Biochemist: The target is nicotinamide/nicotinic acid mononucleotide adenylyltransferase 3 from Artemia franciscana.

Its sequence is: MSSKPHVALVAVGAFNPPTNAHLKIFELAKDHLHKLGSFSVLGGIISPVHDAYGKKDLAPAVHRLEMCQRSVSSSSWISVSDWEVTRPGWSRTRATLNSYESCLNSLLSSNEIPPMWASHIVCSTKEEEAEKLNVKLVCGADLLEYFAIPNLWLDEDIDHIAGHHEMVVISRAGYCPEKFIYDLDALTPNKNNVFLVNEWITNEISSTKIR

The starting minibinder is: QPDDLLDAFYAILARKLPDSHPRHVMDGFQNPDDFSPGRLAEIFPNLAPFGLNDDDIDEAMRIVRRFQ

Predicted starting complex, target first:
Amino acid sequence: MSSKPHVALVAVGAFNPPTNAHLKIFELAKDHLHKLGSFSVLGGIISPVHDAYGKKDLAPAVHRLEMCQRSVSSSSWISVSDWEVTRPGWSRTRATLNSYESCLNSLLSSNEIPPMWASHIVCSTKEEEAEKLNVKLVCGADLLEYFAIPNLWLDEDIDHIAGHHEMVVISRAGYCPEKFIYDLDALTPNKNNVFLVNEWITNEISSTKIR
Amino acid sequence: QPDDLLDAFYAILARKLPDSHPRHVMDGFQNPDDFSPGRLAEIFPNLAPFGLNDDDIDEAMRIVRRFQ
């Protein structure tokens, strides 16, 4: 048990509003990682974006946090974090993931009372007698498309997110994101660190996926 | 002044792109030196499938030139 990597899953997004599809991606990611037999998923973190990421009709962060908290109220393992929304401005994805991982591991080595979003994860990790916890990004396949846009992402950021944190990429049935892993120089060395999960349910994850 | 550039640039993205897509773009723009007309001209046409039209691209280019 202590030889398996212990994992917290992080999903970032607007969550305006959160949907059952958002919660389903956590369940799909956990089930996939557990089926591999190599990981122990101890928690999930919903990280709503800062108000500065305001798109048309974005509800204020206080309301989005409240809606997210209601949506996970029946979940035993998914929590909502206000870390991003309490920053002075926008947070880069790499910085967000690093901050969650650093915070969780600091709490594992201390007797401090964890913030509410971390309490279940820290408690579960200590019950497993694990001394270290890794953060993995859960995302849609759209992120891989942005990695493929020339000159957009620094290769070192892609390598850090995919190689250090690792990624669980949820895609709808019939979509084949594998080409990005094999065709992108920054992702190819990390092909074993990107876990592709196809949703076999015919329902689409998001209406924004029109093309 | 640099924060004004980032805010104005983000506002264009947030009007047109869905969900977390504006974040996916802004991860590539960390400081004012990351903005150049040539770089934007290469990046922004690839955003059209996600909802960024030619008028949005022209507006973004005008904003960047004002801060250069």

All structures and binding effects here are computed predictions, not measurements.

Can you help me understand how D27M with F50H affects recognition? Binder Asp27 hydrogen-bonds to target Thr93 and touches Trp153, while Phe50 rests against target Glu145 and Tyr146.

Structural biologist: Predicted recognition suffers badly, and the binder cannot be placed reliably. Methionine lacks aspartate's hydrogen-bonding oxygens and histidine is more polar than phenylalanine, so either could be responsible.

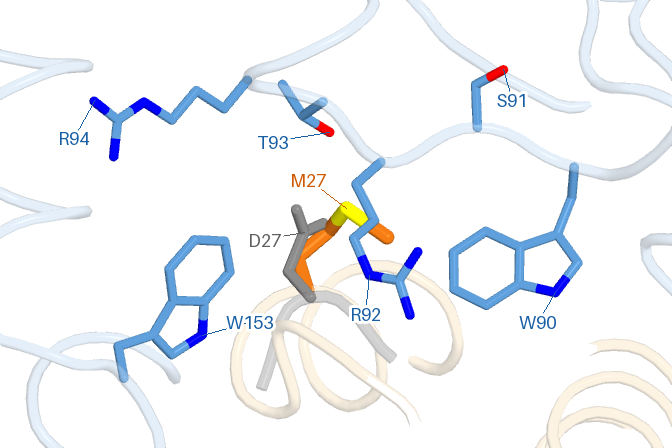
D27M near target Thr93 and Trp153, with the old side chain gray, the new one orange and target residues blue. These views use one predicted model apiece and draw its polar contacts as dashes; the text goes by what most predictions agree on, which may be fewer bonds.

Biochemist: What do L6I and G28N do to affinity? Binder Leu6 grazes target Trp90, and Gly28 grazes target Leu152.

Structural biologist: They lower predicted affinity sharply, leaving no dependable binding mode. Such faint contacts explain little, though asparagine may crowd the space glycine leaves.

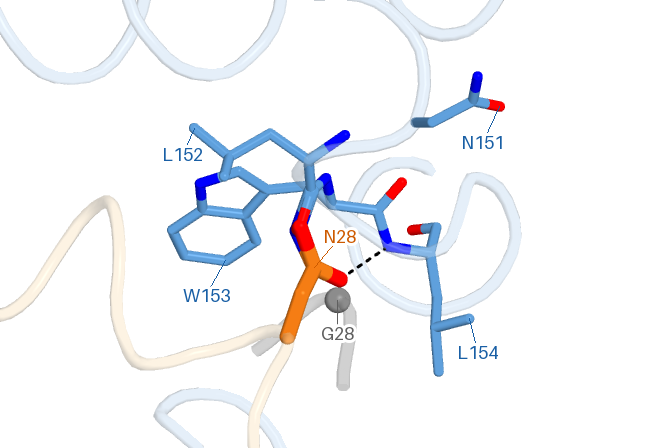
G28N near target Leu152 and Trp153.

Biochemist: How does L6A with R39P stack up against the parent? Binder Leu6 skims target Trp90, and Arg39 hydrogen-bonds to the backbone of target Asn151 and Leu152.

Structural biologist: Far behind, with no convincing modelled complex. Proline cannot replace those bonds and probably distorts the binder's third helix.

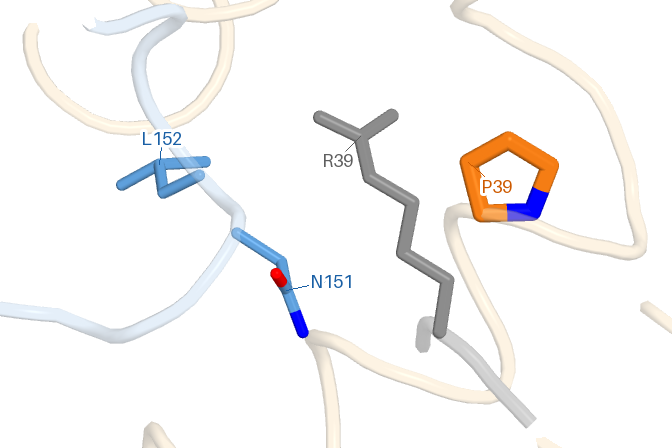
R39P near target Asn151 and Leu152.

Biochemist: Is H24Y with R39Q predicted to bind more strongly? Binder His24 meets target Leu143, Tyr146 and Trp153, and Arg39 holds the target's Asn151 loop.

Structural biologist: No, it appears much weaker. Tyr24 keeps histidine's contacts and adds target Asp142, but Gln39 lets go of the loop, which is the likelier cost.

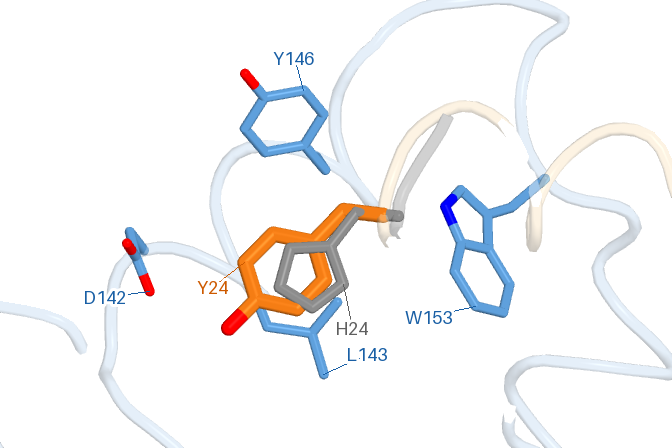
H24Y near target Asp142, Leu143, Tyr146 and Trp153.

Biochemist: How do R23N and F50Y affect recognition? Binder Arg23 salt-bridges to target Glu84, bonds to Ser91's backbone and touches Val12 and Tyr53. Phe50 lies against target Glu145 and Tyr146.

Structural biologist: It suffers greatly in the prediction, and placement is uncertain. Asparagine is short and uncharged, so it probably cannot replace arginine's network.

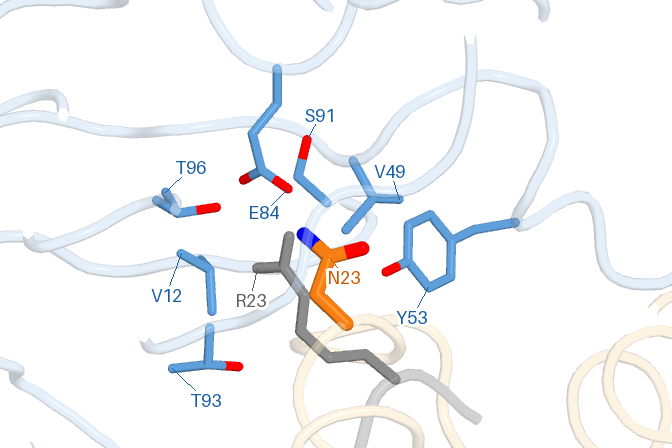
R23N overlaid on the parent's pose, near target Tyr53, Glu84 and Ser91.

Biochemist: What happens to affinity with R39L and F50A, which replace the side chains meeting the target's Asn151 loop and Tyr146 helix?

Structural biologist: Computed affinity falls steeply, and no clear arrangement emerges. Leucine's side chain cannot hydrogen-bond and alanine covers little surface, so both sites plausibly weaken.

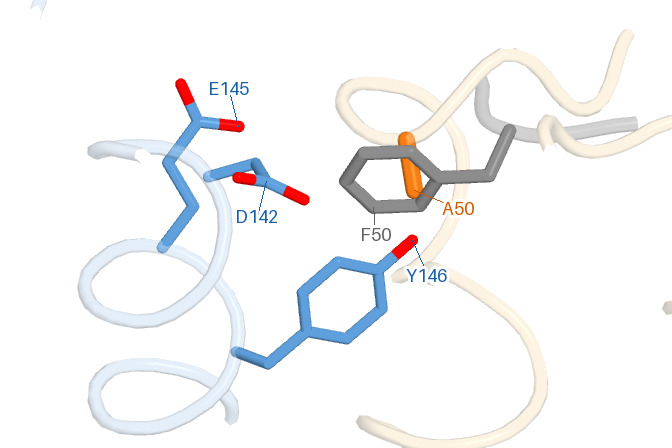
F50A near target Glu145 and Tyr146.

Biochemist: How does D19L with F50Y compare with the parent? Binder Asp19 has no lasting target contact, while Phe50 meets target Glu145 and Tyr146.

Structural biologist: Far behind in predicted binding, without a trustworthy complex. The added hydroxyl may be poorly accommodated, or leucine may unsettle the binder's loop.

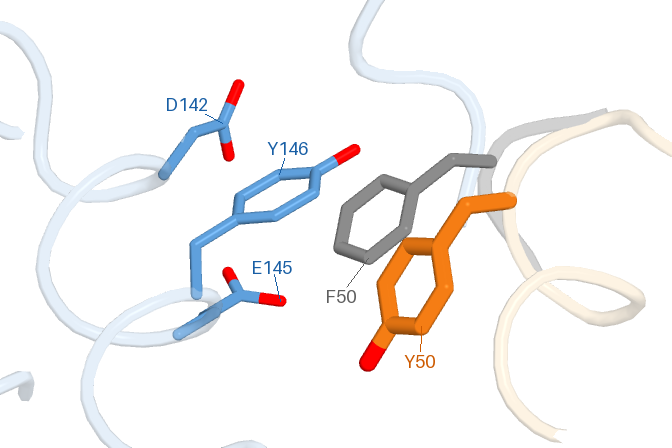
F50Y overlaid on the parent's pose, near target Glu145 and Tyr146.

Biochemist: Is A14S with L40I predicted to bind more strongly? Binder Ala14 brushes target Tyr53 and Lys55, and Leu40 has no persistent target partner.

Structural biologist: Yes, it appears stronger and becomes the parent. Ser14 brushes target Tyr53 and Gly54, Ile40 stays off the interface, and binder Tyr10 loses its bond to the Tyr53 backbone. The contacts don't explain the gain.

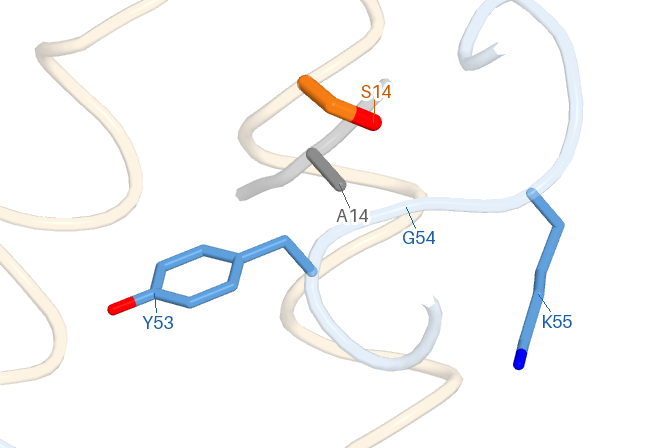
A14S near target Tyr53, Gly54 and Lys55.

Biochemist: What is the effect of Y10F and H21R on recognition? Binder Tyr10 touches target Tyr53 and Trp90, and His21 hydrogen-bonds to target Asp142 and Tyr146.

Structural biologist: Modelled recognition suffers. Phe10 keeps both contacts, while Arg21 forms a salt bridge with Asp142 but loses the bond to Tyr146. Compact histidine may suit that pair better.

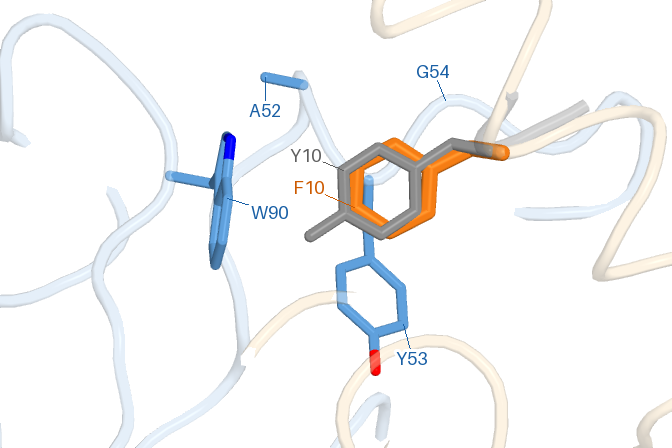
Y10F near target Tyr53 and Trp90.

Biochemist: What do D19N and R39T do to affinity? In this parent, binder Asp19 salt-bridges to target Arg211, and Arg39 still holds the target's Asn151 loop.

Structural biologist: They lower it greatly in the prediction. Asn19 trades the bridge for a backbone hydrogen bond to target Lys55, and Thr39 seems too short to reach the loop. Either loss could matter.

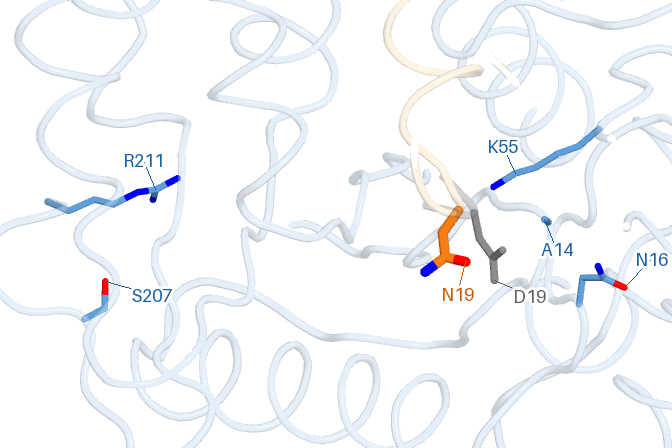
D19N near target Lys55 and Arg211.

Biochemist: Where does L17R with F50M stand against the parent? Binder Leu17 grazes target Tyr146, which Phe50 also contacts.

Structural biologist: Far behind, with no reliable modelled placement. Adding charge and removing an aromatic ring may both disturb the packing around Tyr146.

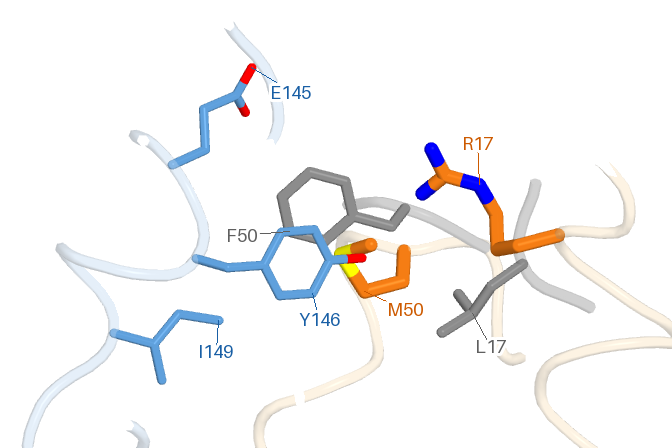
F50M and L17R overlaid on the parent's pose, near target Glu145, Tyr146 and Ile149.

Biochemist: Is F29Y with L47V expected to bind more tightly? Binder Phe29 leans on target Leu152, and Leu47 on target Tyr146.

Structural biologist: No, predicted binding is much weaker and the geometry is uncertain. An extra hydroxyl and a shorter side chain could each spoil a hydrophobic contact.

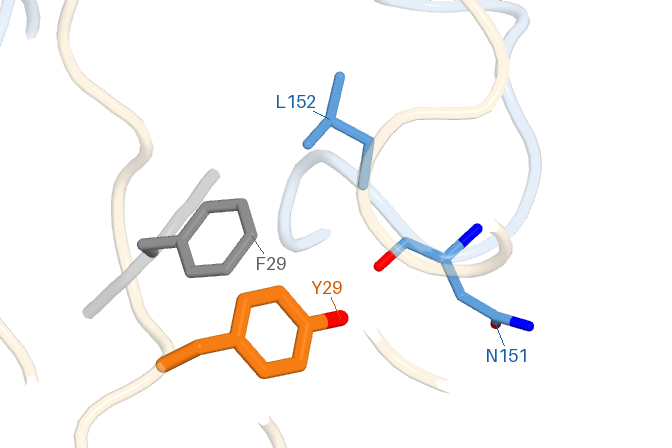
F29Y overlaid on the parent's pose, near target Asn151 and Leu152.

Biochemist: How do R23K and H24I affect recognition? Binder Arg23 now bonds to target Tyr53, Ser91, Thr93 and Thr96 as well as Glu84. His24 meets target Asp142, Leu143, Tyr146 and Trp153.

Structural biologist: Predicted recognition suffers. Ile24 keeps those neighbours, but Lys23 loses Glu84 and both threonines. That suggests positive charge alone cannot replace arginine's branched hydrogen-bonding group.

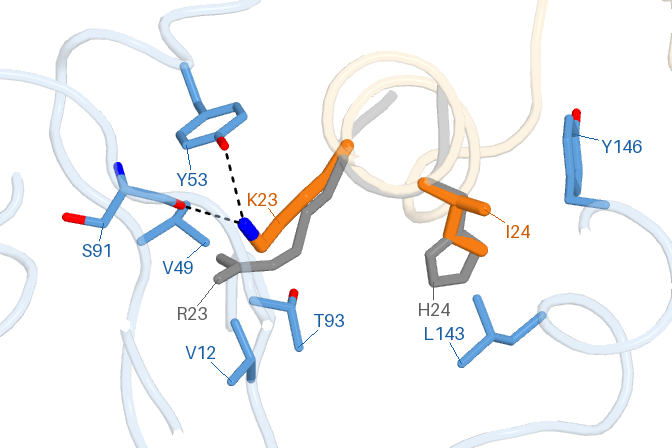
R23K and H24I near target Tyr53, Thr93, Leu143 and Tyr146.

Biochemist: What do R39K and L47I do to affinity? Binder Arg39 bonds to the backbone of target Asn151 and Leu152, and Leu47 contacts target Tyr146.

Structural biologist: They lower computed affinity. Lys39 holds only Asn151, and Ile47 merely skims target Tyr146 and Ile149. Both mutations probably loosen the fit despite their similar chemistry.

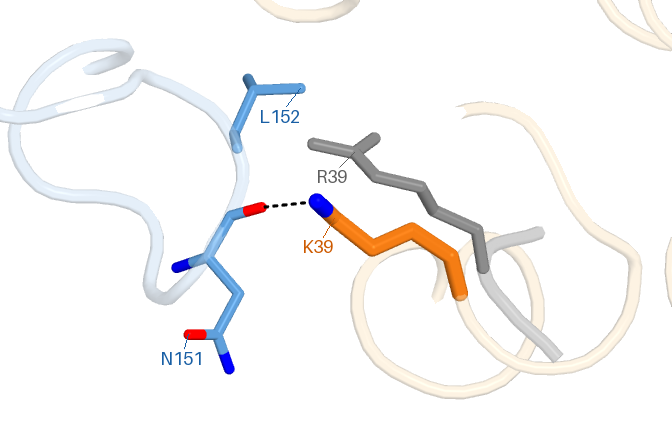
R39K near target Asn151 and Leu152.

Biochemist: How does H24Y with D27E stack up? Binder His24 lies against target Asp142, Leu143 and Tyr146, its backbone bonded to Trp153. Asp27 bonds to target Thr93 and touches Arg92 and Trp153.

Structural biologist: Ahead in predicted binding, so it becomes the parent. Tyr24 gives up Asp142 but now also rests against Trp153. Glu27 keeps the Thr93 bonds, though it nears the like-charged target Asp157, and binder Met26 gains contact with target Tyr53. The larger side chains may fill the site better, but neither earns the credit alone.

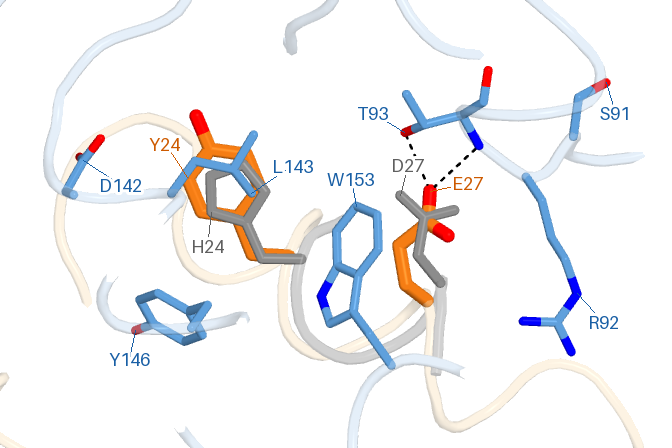
D27E and H24Y near target Arg92, Thr93, Tyr146 and Trp153.

Biochemist: Is V25A with F50Q predicted to bind more strongly? Binder Val25 and Phe50 both press against target Tyr146.

Structural biologist: No, it appears far weaker, with no credible complex. Both mutations probably strip hydrophobic cover from that ring.

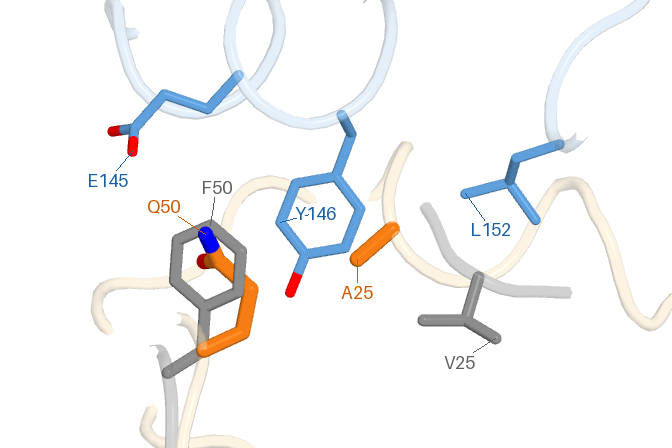
F50Q and V25A overlaid on the parent's pose, near target Glu145, Tyr146 and Leu152.

Biochemist: How does recognition respond to L6A and R23M? Binder Leu6 now has no stable target contact. Arg23 bonds to target Glu84 and Thr93 and touches Val12, Val49 and Tyr53.

Structural biologist: It suffers severely in the prediction, and the binder shifts. Met23 keeps the packing but loses the polar bonds, suggesting that packing is not enough here.

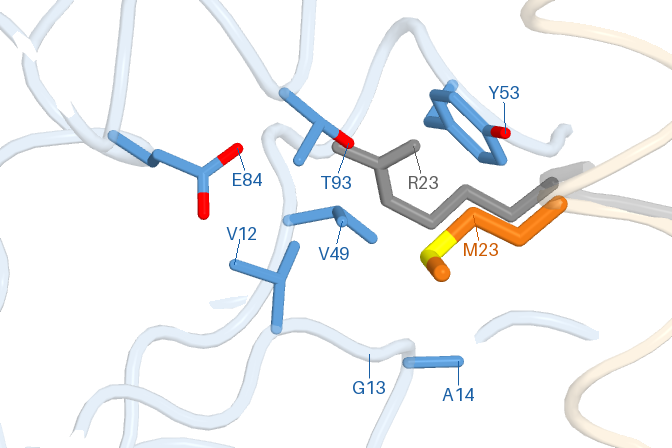
R23M near target Val12, Val49, Tyr53 and Glu84.

Biochemist: What do R39Q and F50Q do to affinity? Binder Arg39 bonds to target Asn151's backbone, and Phe50 covers target Glu145 and Tyr146.

Structural biologist: Expected affinity drops sharply, and the binding mode is unresolved. Glutamine probably offers neither arginine's reach nor phenylalanine's nonpolar face.

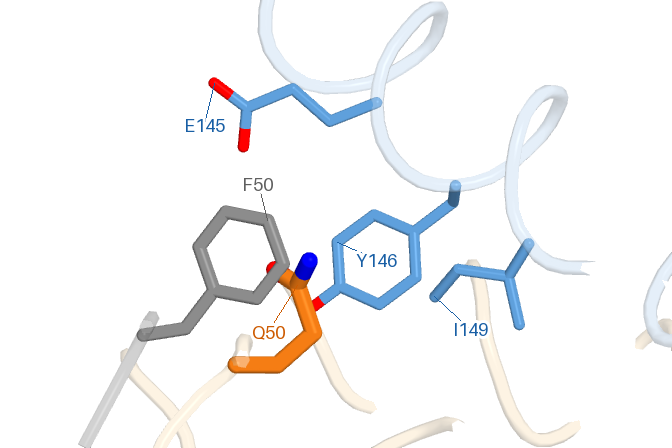
F50Q near target Glu145, Tyr146 and Ile149.

Biochemist: Which design is best overall?

Structural biologist: The one carrying A14S, H24Y, D27E and L40I. It is predicted to bind better than the start, with a confidently modelled interface.

Its sequence is: QPDDLLDAFYAILSRKLPDSHPRYVMEGFQNPDDFSPGRIAEIFPNLAPFGLNDDDIDEAMRIVRRFQ

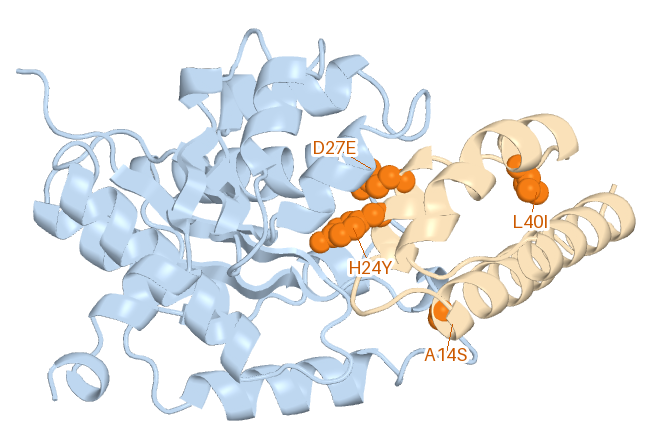
The whole final complex, with the target pale blue, the binder pale orange and side chains that differ from the start as orange spheres.

Biochemist: What does this target want from a binder?

Structural biologist: The mutations come in pairs, so preferences at single positions are inferences. In the binder's second helix, the predictions favor Arg23 for target Glu84 and Thr93, and His21 for target Asp142 and Tyr146. They also favor aromatic Tyr24 together with acidic Glu27, which meet target Trp153 and Thr93 respectively.

They favor hydrophobic cover from binder Val25, Leu47 and Phe50 around target Tyr146, and from Phe29 on target Leu152, with the long Arg39 reaching the target's backbone at Asn151. Binder Ser14 and Ile40 help as a pair, for no evident reason.

They disfavor shrinking those hydrophobic side chains or making them polar. Every design that replaces binder Arg23, Arg39 or Phe50 is predicted to bind worse, even when the substitute is as similar as lysine for arginine or tyrosine for phenylalanine.